The starting design is a nanobody that, as modelled, sits across helices, strands and loops of its target, sulfite reductase.

Target sequence: MDKEELKKAIYQLIEQSAGKKKYKQADVIKHFRQQGIPDAETKAAIRELIDAGDLIYTYFGGSYIELGEKRKGA

Starting nanobody: QVQLVETGGGLVQPGGSLRLSCTASGFTFSFSIMTWYRQAPGKQRELVAVIGPSSSTTNYTDSVRGRFTISRDNTKNMVYLQMNSLKPEDTAVYYCNVDDGDSWGQGTQVTVSS

Predicted complex (target, then binder):
Amino acid sequence: MDKEELKKAIYQLIEQSAGKKKYKQADVIKHFRQQGIPDAETKAAIRELIDAGDLIYTYFGGSYIELGEKRKGA
Amino acid sequence: QVQLVETGGGLVQPGGSLRLSCTASGFTFSFSIMTWYRQAPGKQRELVAVIGPSSSTTNYTDSVRGRFTISRDNTKNMVYLQMNSLKPEDTAVYYCNVDDGDSWGQGTQVTVSS
Repeated sequence: MDKEELKKAIYQLIEQSAGKKKYKQADVIKHFRQQGIPDAETKAAIRELIDAGDLIYTYFGGSYIELGEKRKGA
Repeated sequence: QVQLVETGGGLVQPGGSLRLSCTASGFTFSFSIMTWYRQAPGKQRELVAVIGPSSSTTNYTDSVRGRFTISRDNTKNMVYLQMNSLKPEDTAVYYCNVDDGDSWGQGTQVTVSS
């Protein structure tokens, strides 16, 4: 799985769970590790999605990854 | 194996300052989200501050906003918590954490008392 495919898969995981379950970064890493993806690759892909505004970190007694709300708009 | 070591705690008077440090190893630090939590006696562990893989993404719980600053040095695998204007209610054991996972260090005691 190349980087762009992995980023899409991560985004889809978060998108499909929106409003149902909140993922911690450790949970996302574990999800893709179970599919054979090295942790460092998953973390790097998450970083790119966060830097681009596609995902954001949020907190409700912990830190979570959620969809970015304003990544394209002003 | 993730290893986390917190240092910099101590006894300080109200209004004082402390800087906590967290040394992290056993993972790719520059891609990790890092957090500080604290736990006062008889209370649940609570989130204090979070910093994303880049230093530009930070957030804080309301009770410390404006007084505490989280930062990181990716070249040294260090995360810091600068605590200013300390209050008795900041008294707790402070823990750093990686990716909000299940690995915890021993923590560092901060006591704010006159």

Numbering runs sequentially along each chain, without an antibody scheme. The binder's CDR1 meets the target's helical Gln25, Lys43 and Arg47, CDR2 lies against the strand residues Tyr57 and Tyr59, and CDR3 reaches Lys24, Ala26 and Ser63. Nothing here is measured in a lab: every structure and outcome is a computed prediction.

## Trial 1

The binder's Ile33 rests against the target's Gln25, Tyr57 and Ser63. Is Ile33 to Arg predicted to make it less sticky?

Yes, less sticky. No reliable pose emerges; a long, charged side chain probably suits this spot less than a compact hydrophobic one.

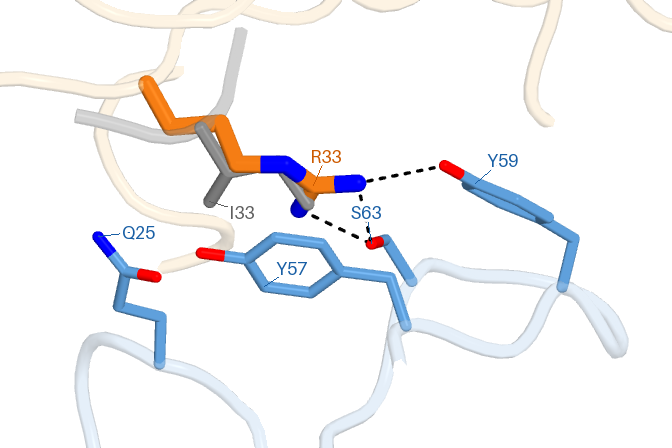
Ile33 to Arg, with the old side chain gray, the new one orange, and target Gln25, Tyr57, Tyr59 and Ser63 blue. These views use one predicted model apiece and draw its polar contacts as dashes; some don't hold up in repeat predictions, and the text doesn't count them.

## Trial 2

The binder's Asp100 touches target Lys24 and hydrogen-bonds to the backbone of target Ser63. What is the predicted effect of Asp100 to Asn on binding?

Strongly negative, and the binder's placement becomes uncertain. Asn keeps the shape but drops the charge, suggesting that charge matters beside Lys24.

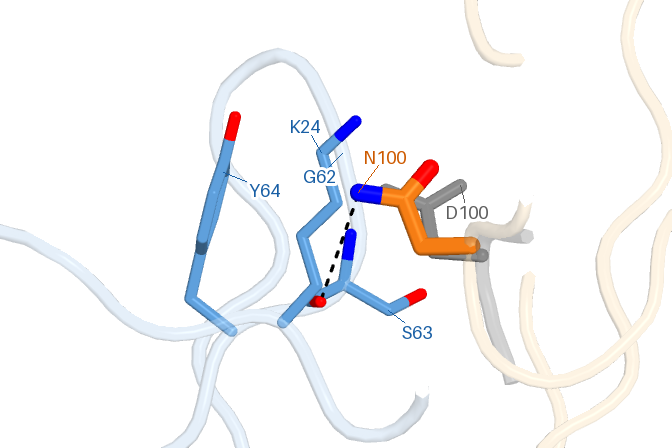
Asp100 to Asn, near target Lys24, Gly62, Ser63 and Tyr64.

## Trial 3

Consider Asp99 to Tyr with Asp100 to Tyr. The binder's Asp99 hydrogen-bonds to target Gln25, pairs backbones with Ala26 and forms a salt bridge with Lys43, while its Asp100 meets Lys24 and Ser63. Does this raise, lower or preserve predicted binding?

It lowers it sharply, leaving no dependable pose. Lost charge or added bulk, at either position, could be responsible.

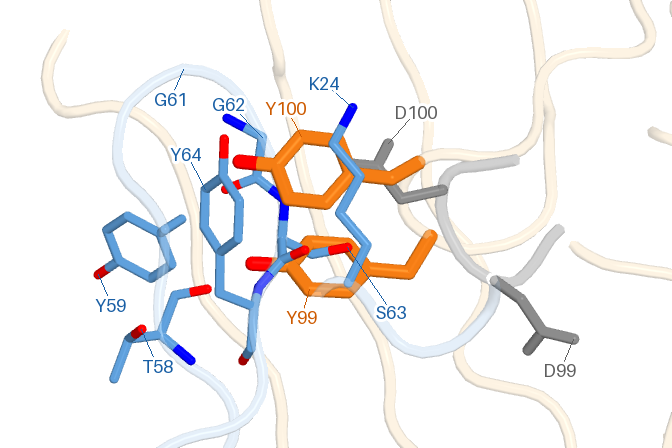
Asp99 to Tyr and Asp100 to Tyr, overlaid on the earlier pose near target Lys24, Tyr59 and Ser63.

## Trial 4

The binder's Ser54 grazes target Arg47. With Ser54 to Trp, is it predicted to become less sticky?

Yes. The complex cannot be modelled with confidence, perhaps because the large ring crowds the edge of the interface.

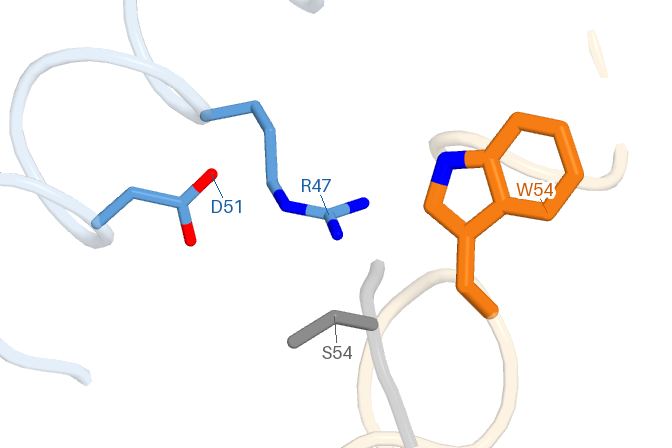
Ser54 to Trp, near target Arg47 and Asp51.

## Trial 5

The binder's Phe31 lies against target Lys43, Ala44 and Arg47, its backbone hydrogen-bonded to Gln25. How does Phe31 to Asp affect predicted binding?

Positively, so this becomes the current lead. Asp31 keeps the Gln25 and Lys43 contacts and forms a salt bridge with Arg47. An acid probably complements this basic helix face better than an aromatic ring.

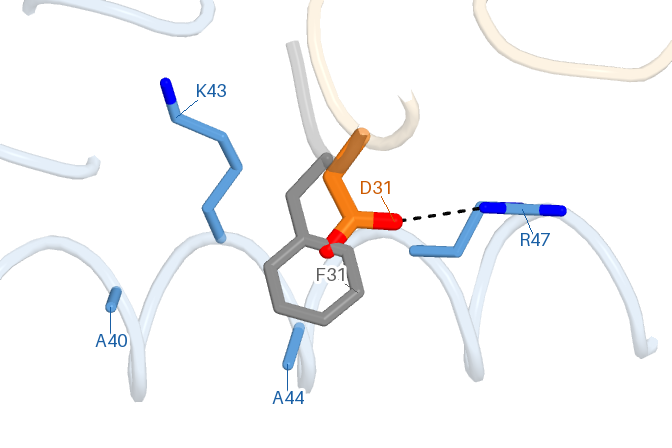
Phe31 to Asp, beside target Lys43, Ala44 and Arg47.

## Trial 6

Consider Asp99 to Glu, lengthening the binder side chain that meets target Gln25, Ala26 and Lys43. Does predicted binding rise, fall or hold?

It falls steeply, and no trustworthy pose remains. The charge is unchanged, so the site appears to need Asp's exact reach.

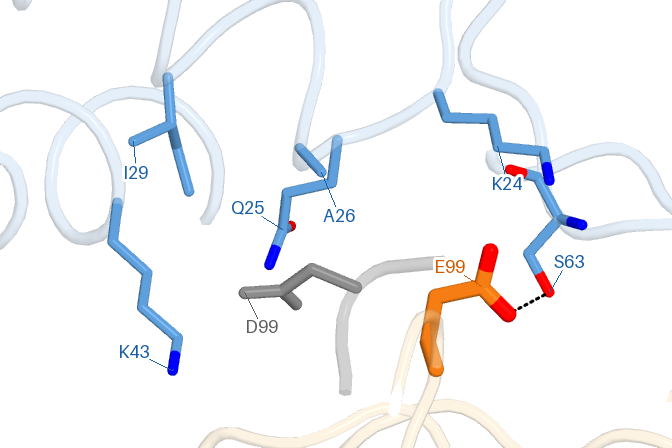
Asp99 to Glu, among target Gln25, Ala26 and Lys43.

## Trial 7

The binder's Ser30, through its backbone, and Ser54 hydrogen-bond to target Arg47 in the current lead. Do Ser30 to Pro and Ser54 to Pro together make it less sticky in the prediction?

No, stickier, and both carry forward. The prolines only brush Arg47, so contacts do not explain the gain. Either or both may stiffen the loops in a useful shape.

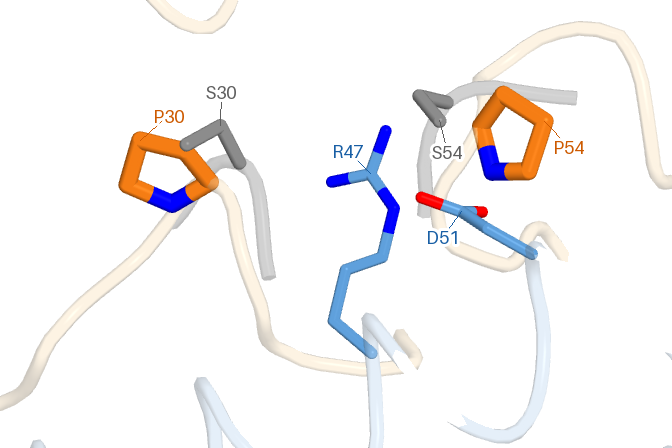
Ser30 to Pro and Ser54 to Pro, near target Arg47 and Asp51.

## Trial 8

The binder's Asp99 now touches target Ile29 as well as Gln25, Ala26 and Lys43. What is the predicted effect of Asp99 to His?

Strongly negative, with no settled placement. A mostly neutral ring likely cannot reproduce Asp's fit or its salt bridge.

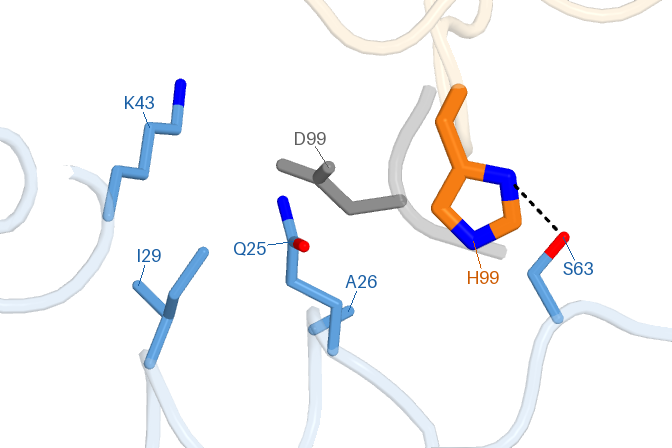
Asp99 to His, among target Gln25, Ala26, Ile29 and Lys43.

## Trial 9

Consider Asp31 to Asn, Thr35 to Ala and Pro54 to Glu. The binder's Asp31 pairs with target Arg47, its Thr35 skims Ser63, and its Pro54 skims Arg47. Is predicted binding raised, lowered or preserved?

Greatly lowered. Asn31 trades the salt bridge for a hydrogen bond, Ala35 has no lasting contact, and Glu54 makes its own salt bridge with Arg47. That new pairing seems insufficient, though no single substitution can be blamed.

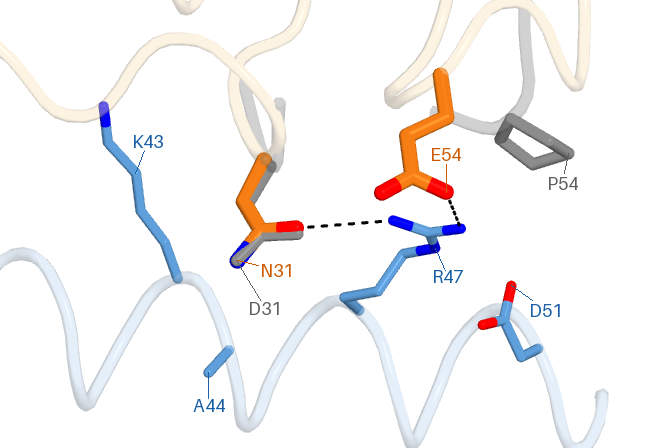
Asp31 to Asn and Pro54 to Glu, near target Lys43, Arg47 and Asp51.

## Trial 10

The binder's Gly52 makes no consistent contact with the target. Is the Gly52 to Glu variant predicted to be less sticky?

No, it is stickier and becomes the current lead. Glu52 lies against target Tyr57 and Tyr59 and hydrogen-bonds to the latter. It probably fills vacant space while offering a partner for the tyrosine hydroxyl.

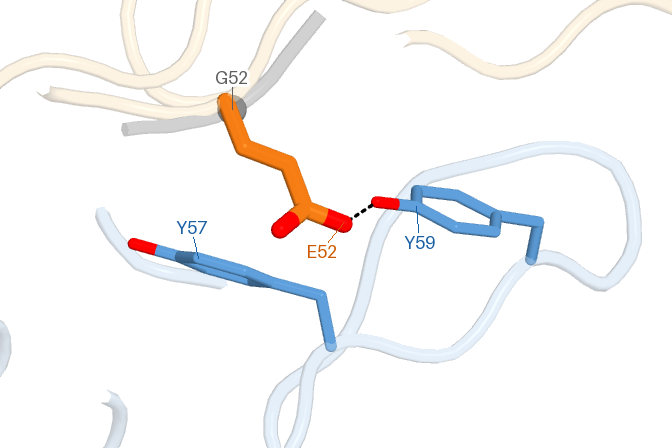
Gly52 to Glu, beside target Tyr57 and Tyr59.

## Trial 11

The binder's Asp99 still meets target Gln25, Ala26, Ile29 and Lys43. What does Asp99 to Arg do to predicted binding?

The effect is strongly negative, and the pose is unresolved. Arg is much longer than Asp and plausibly repels Lys43.

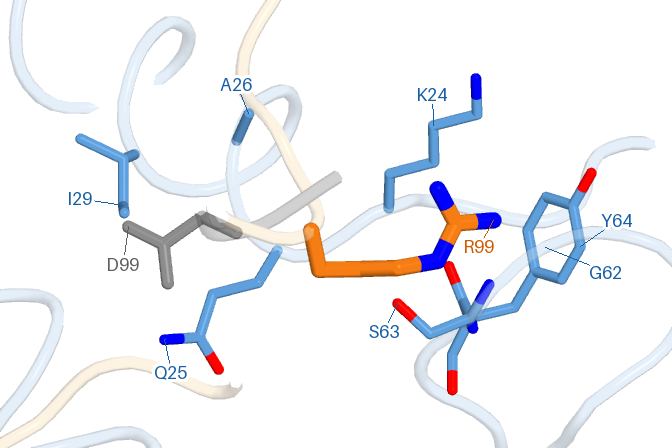
Asp99 to Arg, overlaid on the earlier pose near target Gln25, Ala26 and Ile29.

## Trial 12

Consider Val50 to Tyr with Asn59 to Phe, at binder positions that both touch target Tyr59. Does the pair raise, lower or preserve predicted binding?

It lowers it greatly. Tyr50 touches and hydrogen-bonds to target Tyr59, but Phe59 loses contact. Elsewhere, the binder's Asp31 loses its salt bridge with Arg47, Pro53 leaves Tyr57, and Asp99 leaves Ile29. The combined bulk may shift the whole binder.

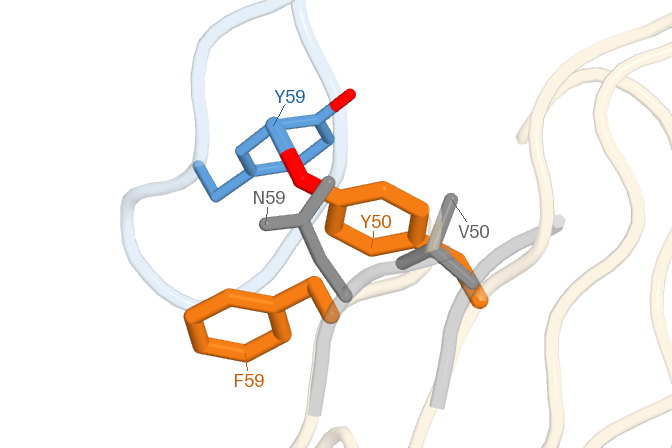
Val50 to Tyr and Asn59 to Phe, around target Tyr59.

## Trial 13

The binder's Asp99 combines polar bonds to target Gln25 and Lys43 with contact to Ala26 and Ile29. Is Asp99 to Leu predicted to reduce stickiness?

Yes, severely, with no credible pose. Leu branches like Asp, but its side chain cannot make polar bonds, which hydrophobic contact apparently cannot replace.

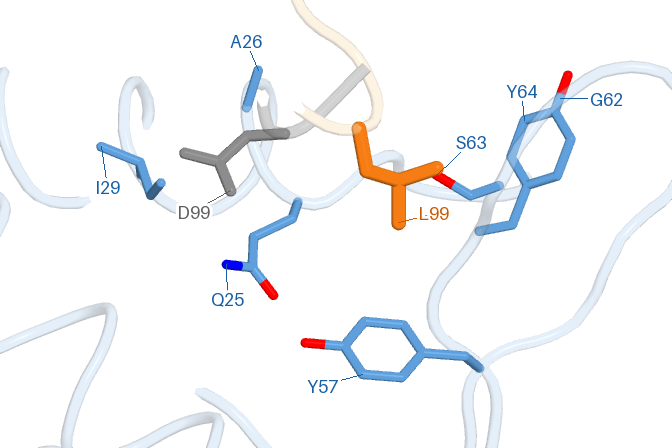
Asp99 to Leu, overlaid on the earlier pose near target Gln25, Ala26 and Ile29.

## Trial 14

The binder's Thr28 rests on target Ala40. What is the predicted effect of Thr28 to Trp?

Negative. Trp28 makes a backbone hydrogen bond to target Lys43, but the Ala40 contact goes, and the binder's Pro53 parts from Tyr57. The large ring may nudge the binder out of position.

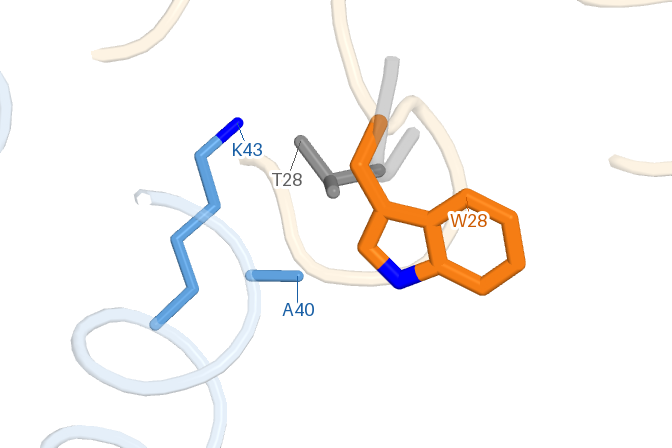
Thr28 to Trp, near target Ala40 and Lys43.

## Trial 15

Consider Ser56 to Gly, Thr57 to Pro and Thr58 to Ala, in a CDR2 stretch with no stable target contact. Does predicted binding rise, fall or hold?

It rises, and all three join the current lead. The new residues also stay clear of the target, so contacts offer no explanation. Together they may favor a helpful loop shape.

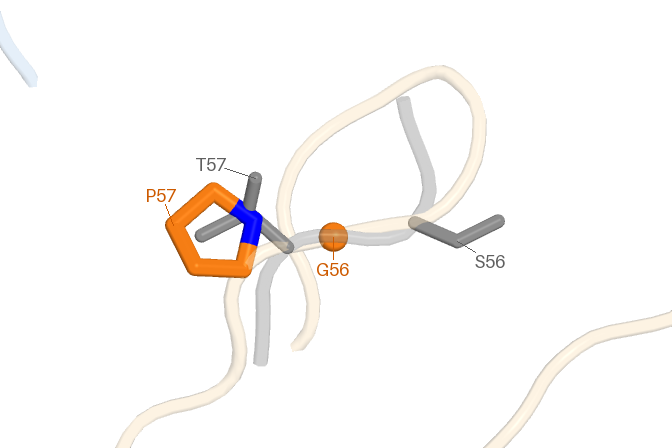
Ser56 to Gly and Thr57 to Pro, with no target residue close enough to draw.

## Trial 16

The binder's Asp99 engages target Gln25, Ala26, Ile29 and Lys43, while its Asp100 touches Lys24 and hydrogen-bonds to Ser63. With Asp99 to Asn and Asp100 to Ala, is it predicted to be less sticky?

Yes, far less, and its position is undetermined. Removing both charges near the target's lysines is the likely cause, though their shares cannot be separated.

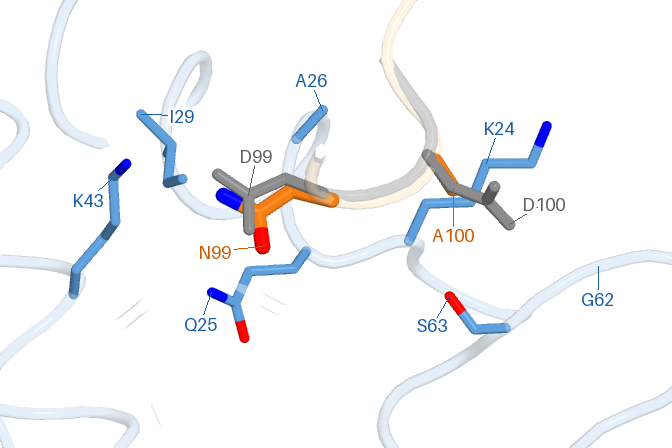
Asp99 to Asn and Asp100 to Ala, overlaid on the earlier pose near target Lys24, Gln25, Lys43 and Ser63.

## What the target wants

The best design comes from trial 15 and carries Pro30, Asp31, Glu52, Pro54, Gly56, Pro57 and Ala58. Its interface is confidently modelled, and its predicted binding far exceeds that of the start.

Final nanobody: QVQLVETGGGLVQPGGSLRLSCTASGFTFPDSIMTWYRQAPGKQRELVAVIEPPSGPANYTDSVRGRFTISRDNTKNMVYLQMNSLKPEDTAVYYCNVDDGDSWGQGTQVTVSS

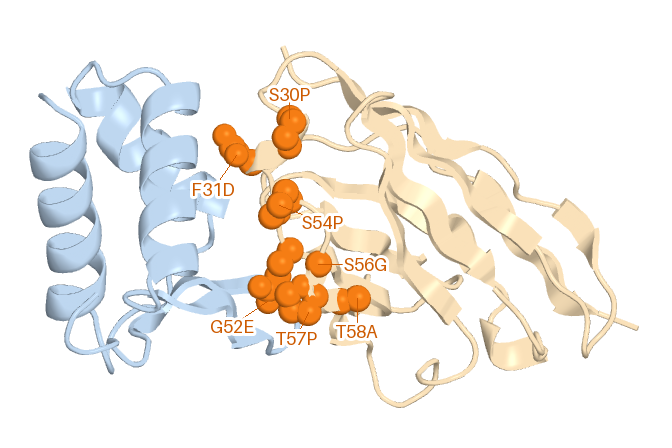
The final complex, with the target pale blue, the binder pale orange and the changed side chains as orange spheres.

The predictions favor short acidic side chains facing the target's basic residues. The binder's Asp99, at Gln25, Ala26 and Lys43, tolerates none of the replacements tried, even Glu, and its Asp100 appears to need its charge near Lys24. Asp is also preferred over Phe at binder position 31, although in the final model it touches Gln25 and Lys43 without the Arg47 salt bridge.

Around the target's Tyr57 and Tyr59, the predictions favor the binder's compact Ile33 and hydrogen-bonding Glu52, with Val50 and Asn59 retained. Prolines at binder positions 30 and 54, and Gly-Pro-Ala at 56 to 58, help as groups, possibly through loop shape. The predictions argue against neutralizing the CDR3 aspartates, placing Arg at 33, placing Trp at 28 or 54, or pairing aromatic rings at 50 and 59.